Q: The target is a SWIM-type domain-containing protein from Acrocarpospora: MAARSLHELAESQLSATTPQARIRGRELEMAGAVQVLRFTPRMVVAEVDDSTTRVEMGVTDEYLWWYCSCVEGRTGAFCGHCVATALAIGRTPR

The starting minibinder is: GEEEAYAAAGYSYEDLEEMFAEFLEDNGLDFEELDPEDEEALQDLLLAAGSAAFRRYLRENGDPAGANRVVNVLLAYIAARWERRR

Co-folded model of the target and the binder:
Amino acid sequence: MAARSLHELAESQLSATTPQARIRGRELEMAGAVQVLRFTPRMVVAEVDDSTTRVEMGVTDEYLWWYCSCVEGRTGAFCGHCVATALAIGRTPR
Amino acid sequence: GEEEAYAAAGYSYEDLEEMFAEFLEDNGLDFEELDPEDEEALQDLLLAAGSAAFRRYLRENGDPAGANRVVNVLLAYIAARWERRR
């Protein structure tokens, strides 16, 4: 079994994410607010909400970690911007 | 502001400065030699620092949530440092 990729881990993270963040992320993704700048099985770099917010995620030691430049993200939360990014890369796995 | 957000996560400005300096030394990087207009360099820097900080914290504490918190504050600190260079 191959190691899990970033998109698989990000999708799994959605179940541990708050309903509020999932709702917001879905709204952002459906609105086309996510621009994926770089995406590989191990990392993603994206801009969200007219490039006002940056999201970066990576896979380290089989764990997903994430970073968002927004205020909510500073607490370590998988925020709506992170959710939106996870949804966007789930539609385009490469 | 920034110091308050870092402190809420349990980190002083000095803590983050030390972590960033150690990361740079460990990777043989000179932050001042990086081109502040090179956005891919920033992306790469944040990815490398995030990976290193996550791995170290997880190894020391066994706490993925805490590892992600240190990643978020450290990367915010680095991004702020980068922005001041532009």

A: All structures and binding effects here are computed predictions, not measurements.

Q: The first round makes binder edits Leu46Phe in helix 3 and Asn68Gln in helix 4. Leu46 touches target Glu56; Asn68 hydrogen-bonds to the backbone of target Trp66 and Gly76. Does the modelled complex tighten or loosen?

A: Neither, so the starting design remains the incumbent. Phe46 adds target Tyr67, while Gln68 keeps the Trp66 bond and trades Gly76 for Trp65. Gains and losses may cancel.

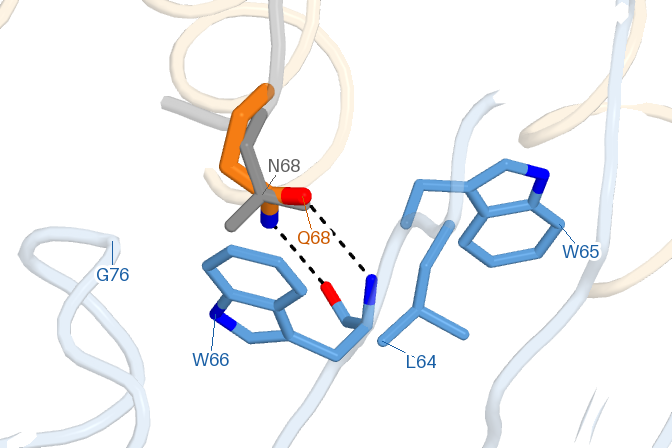
Asn68Gln near target Trp65, Trp66 and Gly76, with the old side chain gray, the new orange and target residues blue. Throughout, dashed lines are the polar contacts of just the one model drawn; a bond that most other predictions lack is treated as absent in the text.

Q: Next come Gln43Glu in helix 3, and Val73Ala and Arg81Gln in helix 4. Gln43 rests on target Val45, Val73 grazes Arg74, and Arg81 has no steady partner. Does the predicted interaction weaken?

A: Yes, it weakens. Glu43 forms salt bridges with target Arg38 and Arg54, while Ala73 and Gln81 make no lasting contact. The contacts don't explain the decline.

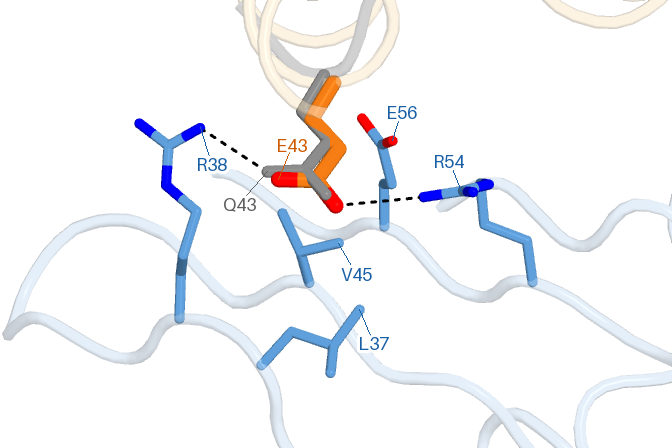
Gln43Glu beside target Arg38, Val45 and Arg54.

Q: Take Phe54Asn in helix 3 with Arg69Leu in helix 4. Phe54 lies against target Thr60, Tyr63 and Trp65; Arg69 brushes Thr75 and Gly76. Does this variant hold on more tightly?

A: Seemingly not; its modelled grip loosens greatly. Asn54 retains only Trp65, and Leu69 skims Thr75. A small polar amide probably covers this aromatic patch poorly.

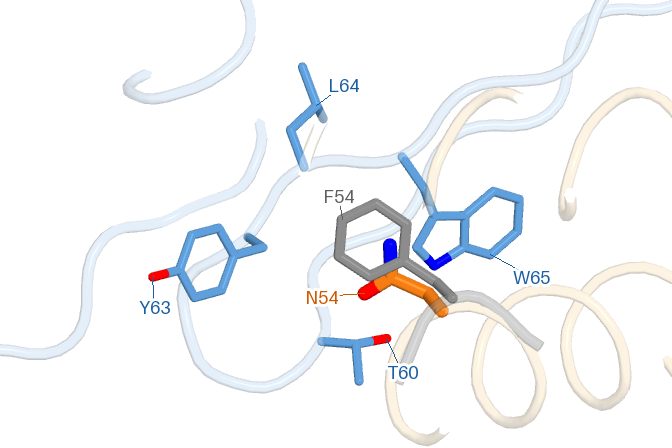
Phe54Asn beside target Thr60, Tyr63 and Trp65.

Q: Gln43 meets target Val45, while binder Gly50 (helix 3) and Ala76 (helix 4) graze Trp65 and Tyr67 respectively. If I introduce Gln43Tyr, Gly50Ala and Ala76His, does predicted binding go down?

A: Yes, it drops. Tyr43 adds target Leu37, Ala50 meets Trp65, and His76 reaches Tyr67, Arg74 and the Cys68 backbone. Binder Asn68 loses its original hydrogen bonds, though, so the added bulk may shift the fit.

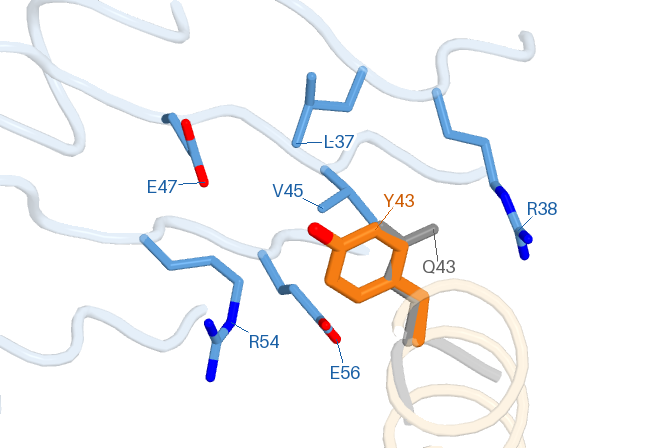
Gln43Tyr near target Leu37 and Val45.

Q: Rate Asp44Tyr, Arg55Asn and Asn72Val. In helix 3, Asp44 and Arg55 form salt bridges with target Arg38 and Asp61; in helix 4, Asn72 bonds to the target's Trp66 backbone.

A: Very harmful, by prediction. No reliable pose emerges. Stripping these polar anchors together probably costs too much, but their shares can't be separated.

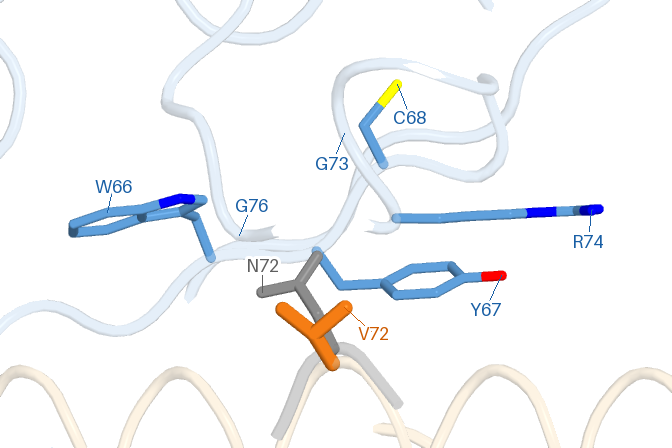
Asn72Val near target Trp66, Arg74 and Gly76.

Q: Phe54 covers the target's aromatic patch, and Leu75 in helix 4 touches target Trp65 and Tyr67. Do Phe54Ala and Leu75Ile tighten or loosen the modelled complex?

A: They loosen it sharply. Ile75 keeps its partners, but Ala54 loses Trp65. Again, the missing ring is the likelier cause.

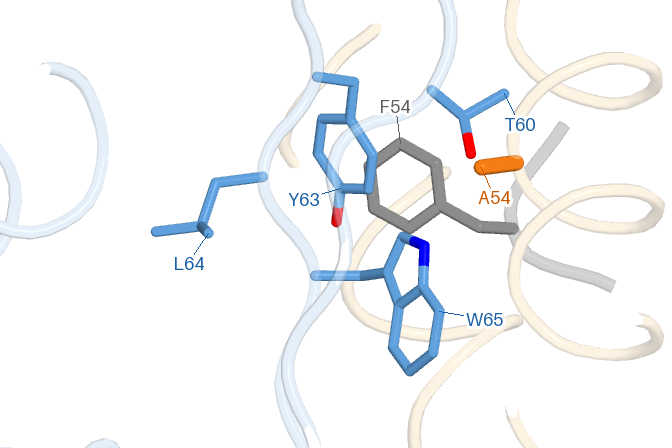
Phe54Ala facing target Thr60, Tyr63 and Trp65.

Q: Do Phe54Tyr, on that same patch, and Val73Ala, at the edge of target Arg74, weaken the predicted interaction?

A: Yes. Tyr54 preserves the ring's contacts, but Ala73 leaves Arg74 and binder Asn68 loses its bond to target Gly76. The hydroxyl may fit badly, although Val73Ala also appears in an earlier setback.

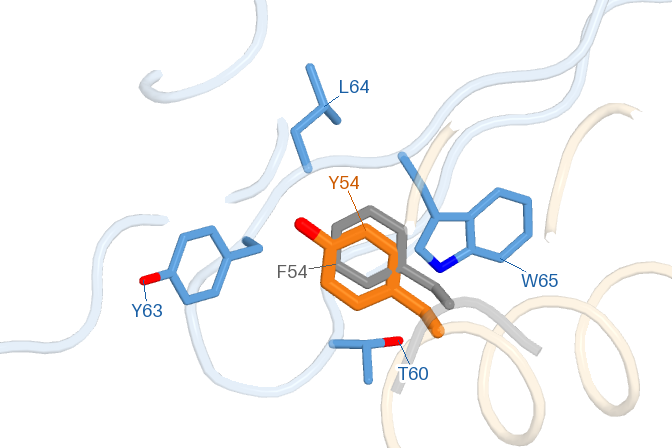
Phe54Tyr against target Thr60, Tyr63 and Trp65.

Q: Leu47 in helix 3 sits on target Met43, Val45, Glu56 and Trp65, and Val71 in helix 4 also meets Trp65. Does the Leu47Ile, Val71Ala variant hold more tightly?

A: Seemingly not; its predicted grip is far looser. Ile47 loses Val45 and Glu56, and Ala71 hardly reaches Trp65. This nonpolar surface appears to need the right shape as well as hydrophobicity.

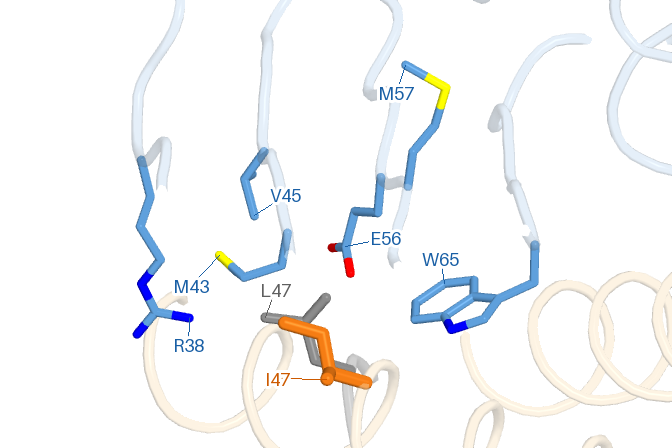
Leu47Ile among target Met43, Val45, Glu56 and Trp65.

Q: Ala5 in helix 1 brushes target Arg74, Phe54 covers the aromatic patch, and Arg55 pairs with Asp61. With Ala5Ile, Phe54Tyr and Arg55Lys, does computed binding go down?

A: Yes, steeply. Ile5 settles against Arg74, but Tyr54 loses target Thr60 and Lys55 forms no salt bridge. Positive charge alone may not replace arginine's reach and hydrogen bonding.

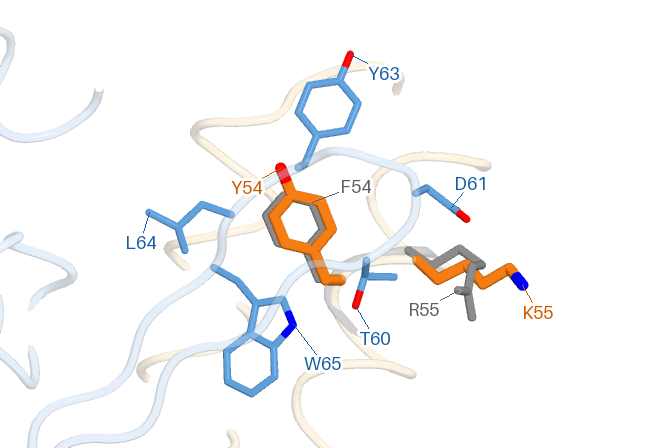
Phe54Tyr and Arg55Lys near target Thr60, Asp61, Tyr63 and Trp65.

Q: Rate Leu47Arg with Arg55Thr, replacing the leucine over target Met43 and Val45 and the arginine paired with Asp61.

A: Severely harmful, most likely; the model finds no convincing pose. A charge on a nonpolar surface and a lost salt bridge are both plausible causes.

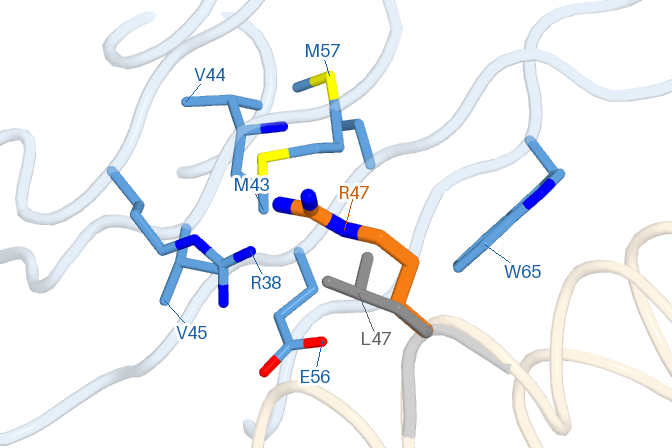
Leu47Arg laid onto the earlier design's pose, near target Met43, Val45 and Trp65.

Q: In helix 4, Pro64 touches target Tyr63 and Ala79 grazes Tyr67. Do Pro64Val and Ala79Glu tighten or loosen the modelled complex?

A: They tighten it, and this becomes the incumbent. Val64 keeps Tyr63, while Glu79 gains a salt bridge to target Arg54 and a hydrogen bond to Tyr67. That pairing probably helps, though neither edit is tested alone.

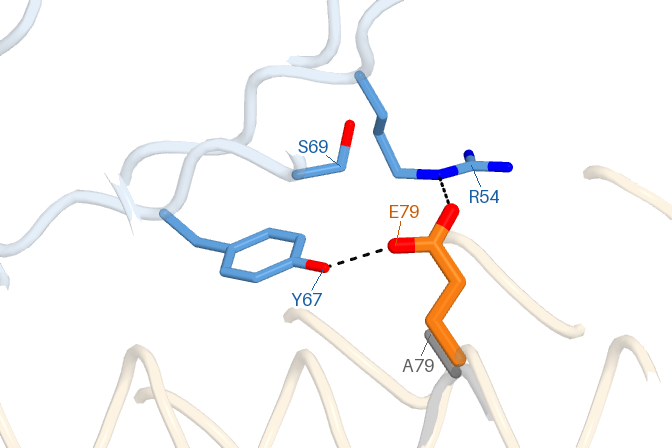
Ala79Glu near target Arg54 and Tyr67.

Q: On that incumbent, Glu40 (helix 3) skims target Arg38, Asn68 touches Trp65 and bonds to Trp66, and Ala76 grazes Tyr67. Do Glu40Arg, Asn68Gln and Ala76Ser weaken the predicted interaction?

A: No, it tightens, and all three join the incumbent. Gln68 keeps the Trp66 bond, Ser76 meets target Arg74, and Arg40 lies against Arg38 despite their like charges. Added packing may help, but the contacts give no clear explanation.

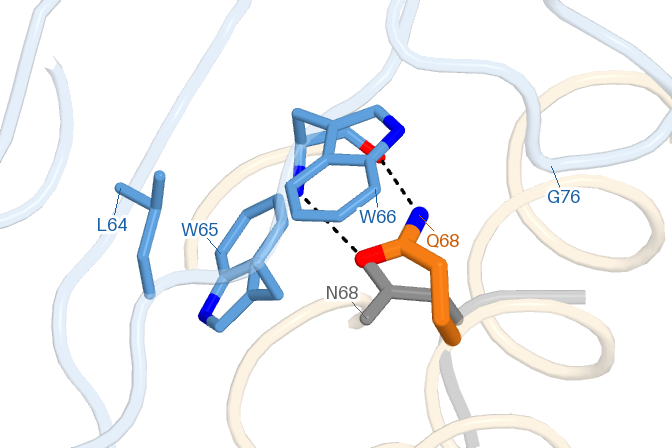
Asn68Gln beside target Trp65 and Trp66.

Q: Leu47 now contacts target Met43, Val45 and Glu56, and Ser51 in helix 3 hydrogen-bonds to Thr60. Does Leu47Tyr with Ser51Ala hold more tightly?

A: Seemingly not; the modelled grip loosens. Tyr47 reaches target Trp65 and the Arg42 backbone but leaves Val45, and Ala51 cannot keep the Thr60 bond. Either loss could matter.

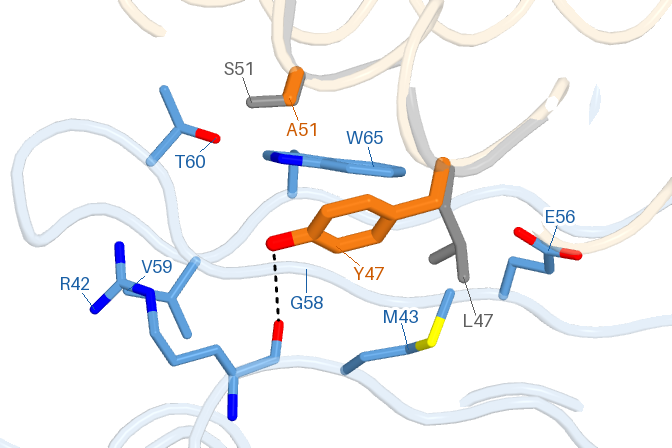
Leu47Tyr and Ser51Ala near target Arg42, Met43, Thr60 and Trp65.

Q: Leu58 in helix 3 rests on target Tyr63; Asn72 bonds to Trp66 and touches Arg74 and Gly76. If I introduce Leu58Asp and Asn72Glu, does predicted binding go down?

A: Yes, drastically, with no dependable pose. Aspartate likely suits the aromatic neighbour poorly, and glutamate cannot donate a hydrogen bond as asparagine can.

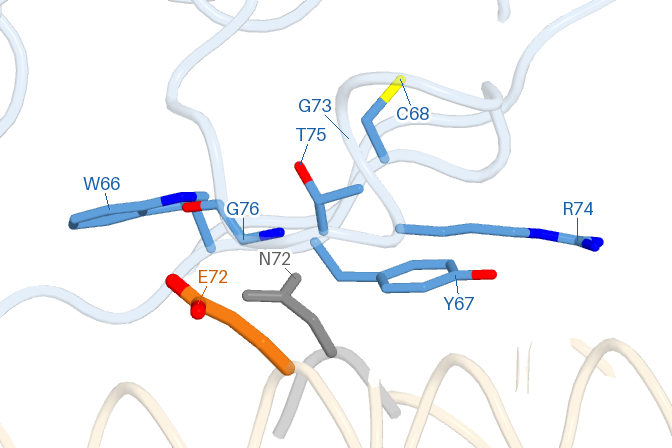
Asn72Glu near target Trp66, Arg74 and Gly76.

Q: Rate Gln43Met with Leu46Phe. Gln43 now hydrogen-bonds to target Arg38 besides touching Val45, and Leu46 meets Glu56.

A: Harmful, the model suggests. Met43 adds target Leu37 and Phe46 adds Tyr67, but the Arg38 bond goes, as does binder Glu39's salt bridge to Arg54. Extra packing apparently doesn't compensate.

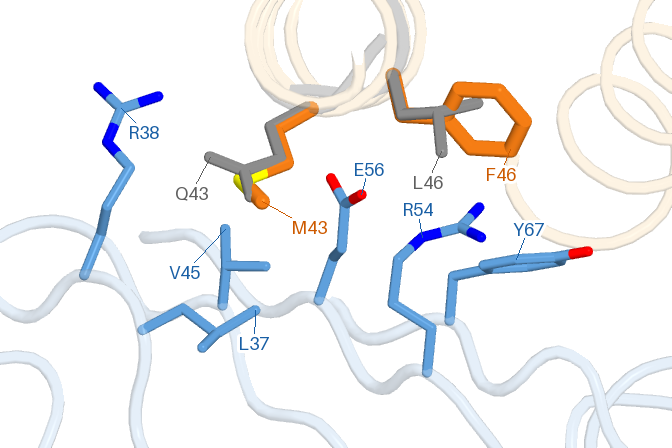
Gln43Met and Leu46Phe near target Leu37, Arg38, Glu56 and Tyr67.

Q: Along helix 3, Glu39 pairs with target Arg54, Leu46 touches Glu56, and Gly50 skims Trp65. Do Glu39Arg, Leu46Arg and Gly50Met tighten or loosen the modelled complex?

A: They loosen it greatly. Arg46 pairs with Glu56 and Met50 meets Trp65, but Arg39 faces the like-charged Arg54, and binder Leu47 slips off target Val45. Repulsion and crowding may both contribute.

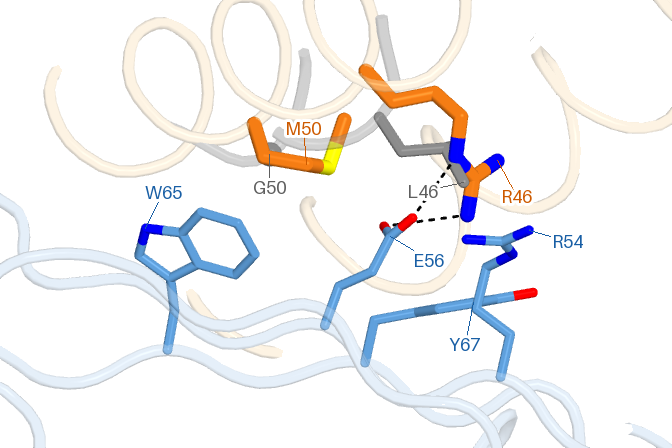
Leu46Arg and Gly50Met near target Glu56 and Trp65.

Q: Glu39 and Arg59, both in helix 3, form salt bridges with target Arg54 and Asp61 respectively. Do Glu39Tyr and Arg59Asn weaken the predicted interaction?

A: Yes. Tyr39 touches Arg54 and hydrogen-bonds to target Glu47, while Asn59 scarcely reaches Asp61. Neutral contacts seem a poor exchange for those charge pairs.

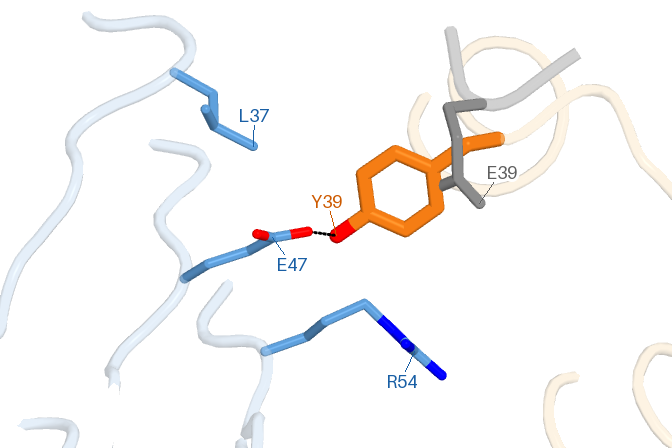
Glu39Tyr near target Glu47 and Arg54.

Q: Which design comes out best?

A: The incumbent carrying Glu40Arg, Pro64Val, Asn68Gln, Ala76Ser and Ala79Glu, predicted to bind better than the start: GEEEAYAAAGYSYEDLEEMFAEFLEDNGLDFEELDPEDERALQDLLLAAGSAAFRRYLRENGDVAGAQRVVNVLLSYIEARWERRR

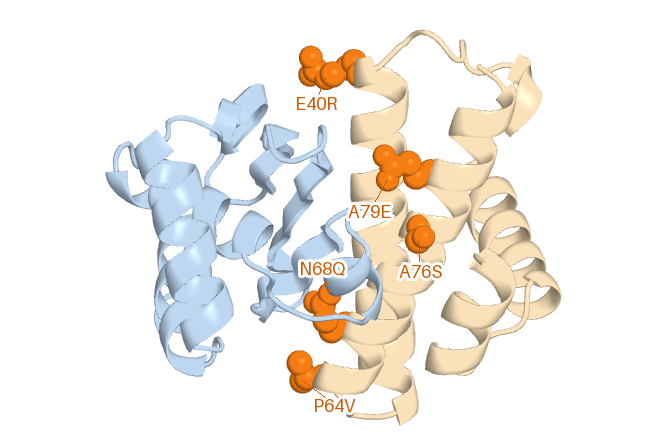
The final complex, with the target pale blue, the binder pale orange and changed side chains as orange spheres.

Q: What does this target want from a binder?

A: The predictions favor helices 3 and 4 laying well-fitted nonpolar side chains across the target's strands: Leu47 on Met43 and Val45, Phe54 on Tyr63 and Trp65, Leu58 and Val64 on Tyr63, Val71 on Trp65, and Leu75 on Tyr67.

Around these, they favor binder acids at 39 and 79 for target Arg54 and at 44 for Arg38, and arginines at 55 and 59 for Asp61. Neutral polar groups supply hydrogen bonds: Gln43 to target Arg38, Ser51 to Thr60, and Gln68 and Asn72 to the Trp66 backbone.

They disfavor shrinking or reshaping binder residues 47 and 54, charging the nonpolar contacts, enlarging Gly50, and trading polar anchors for bulk. Because the edits always come in groups, each single-position preference remains an inference.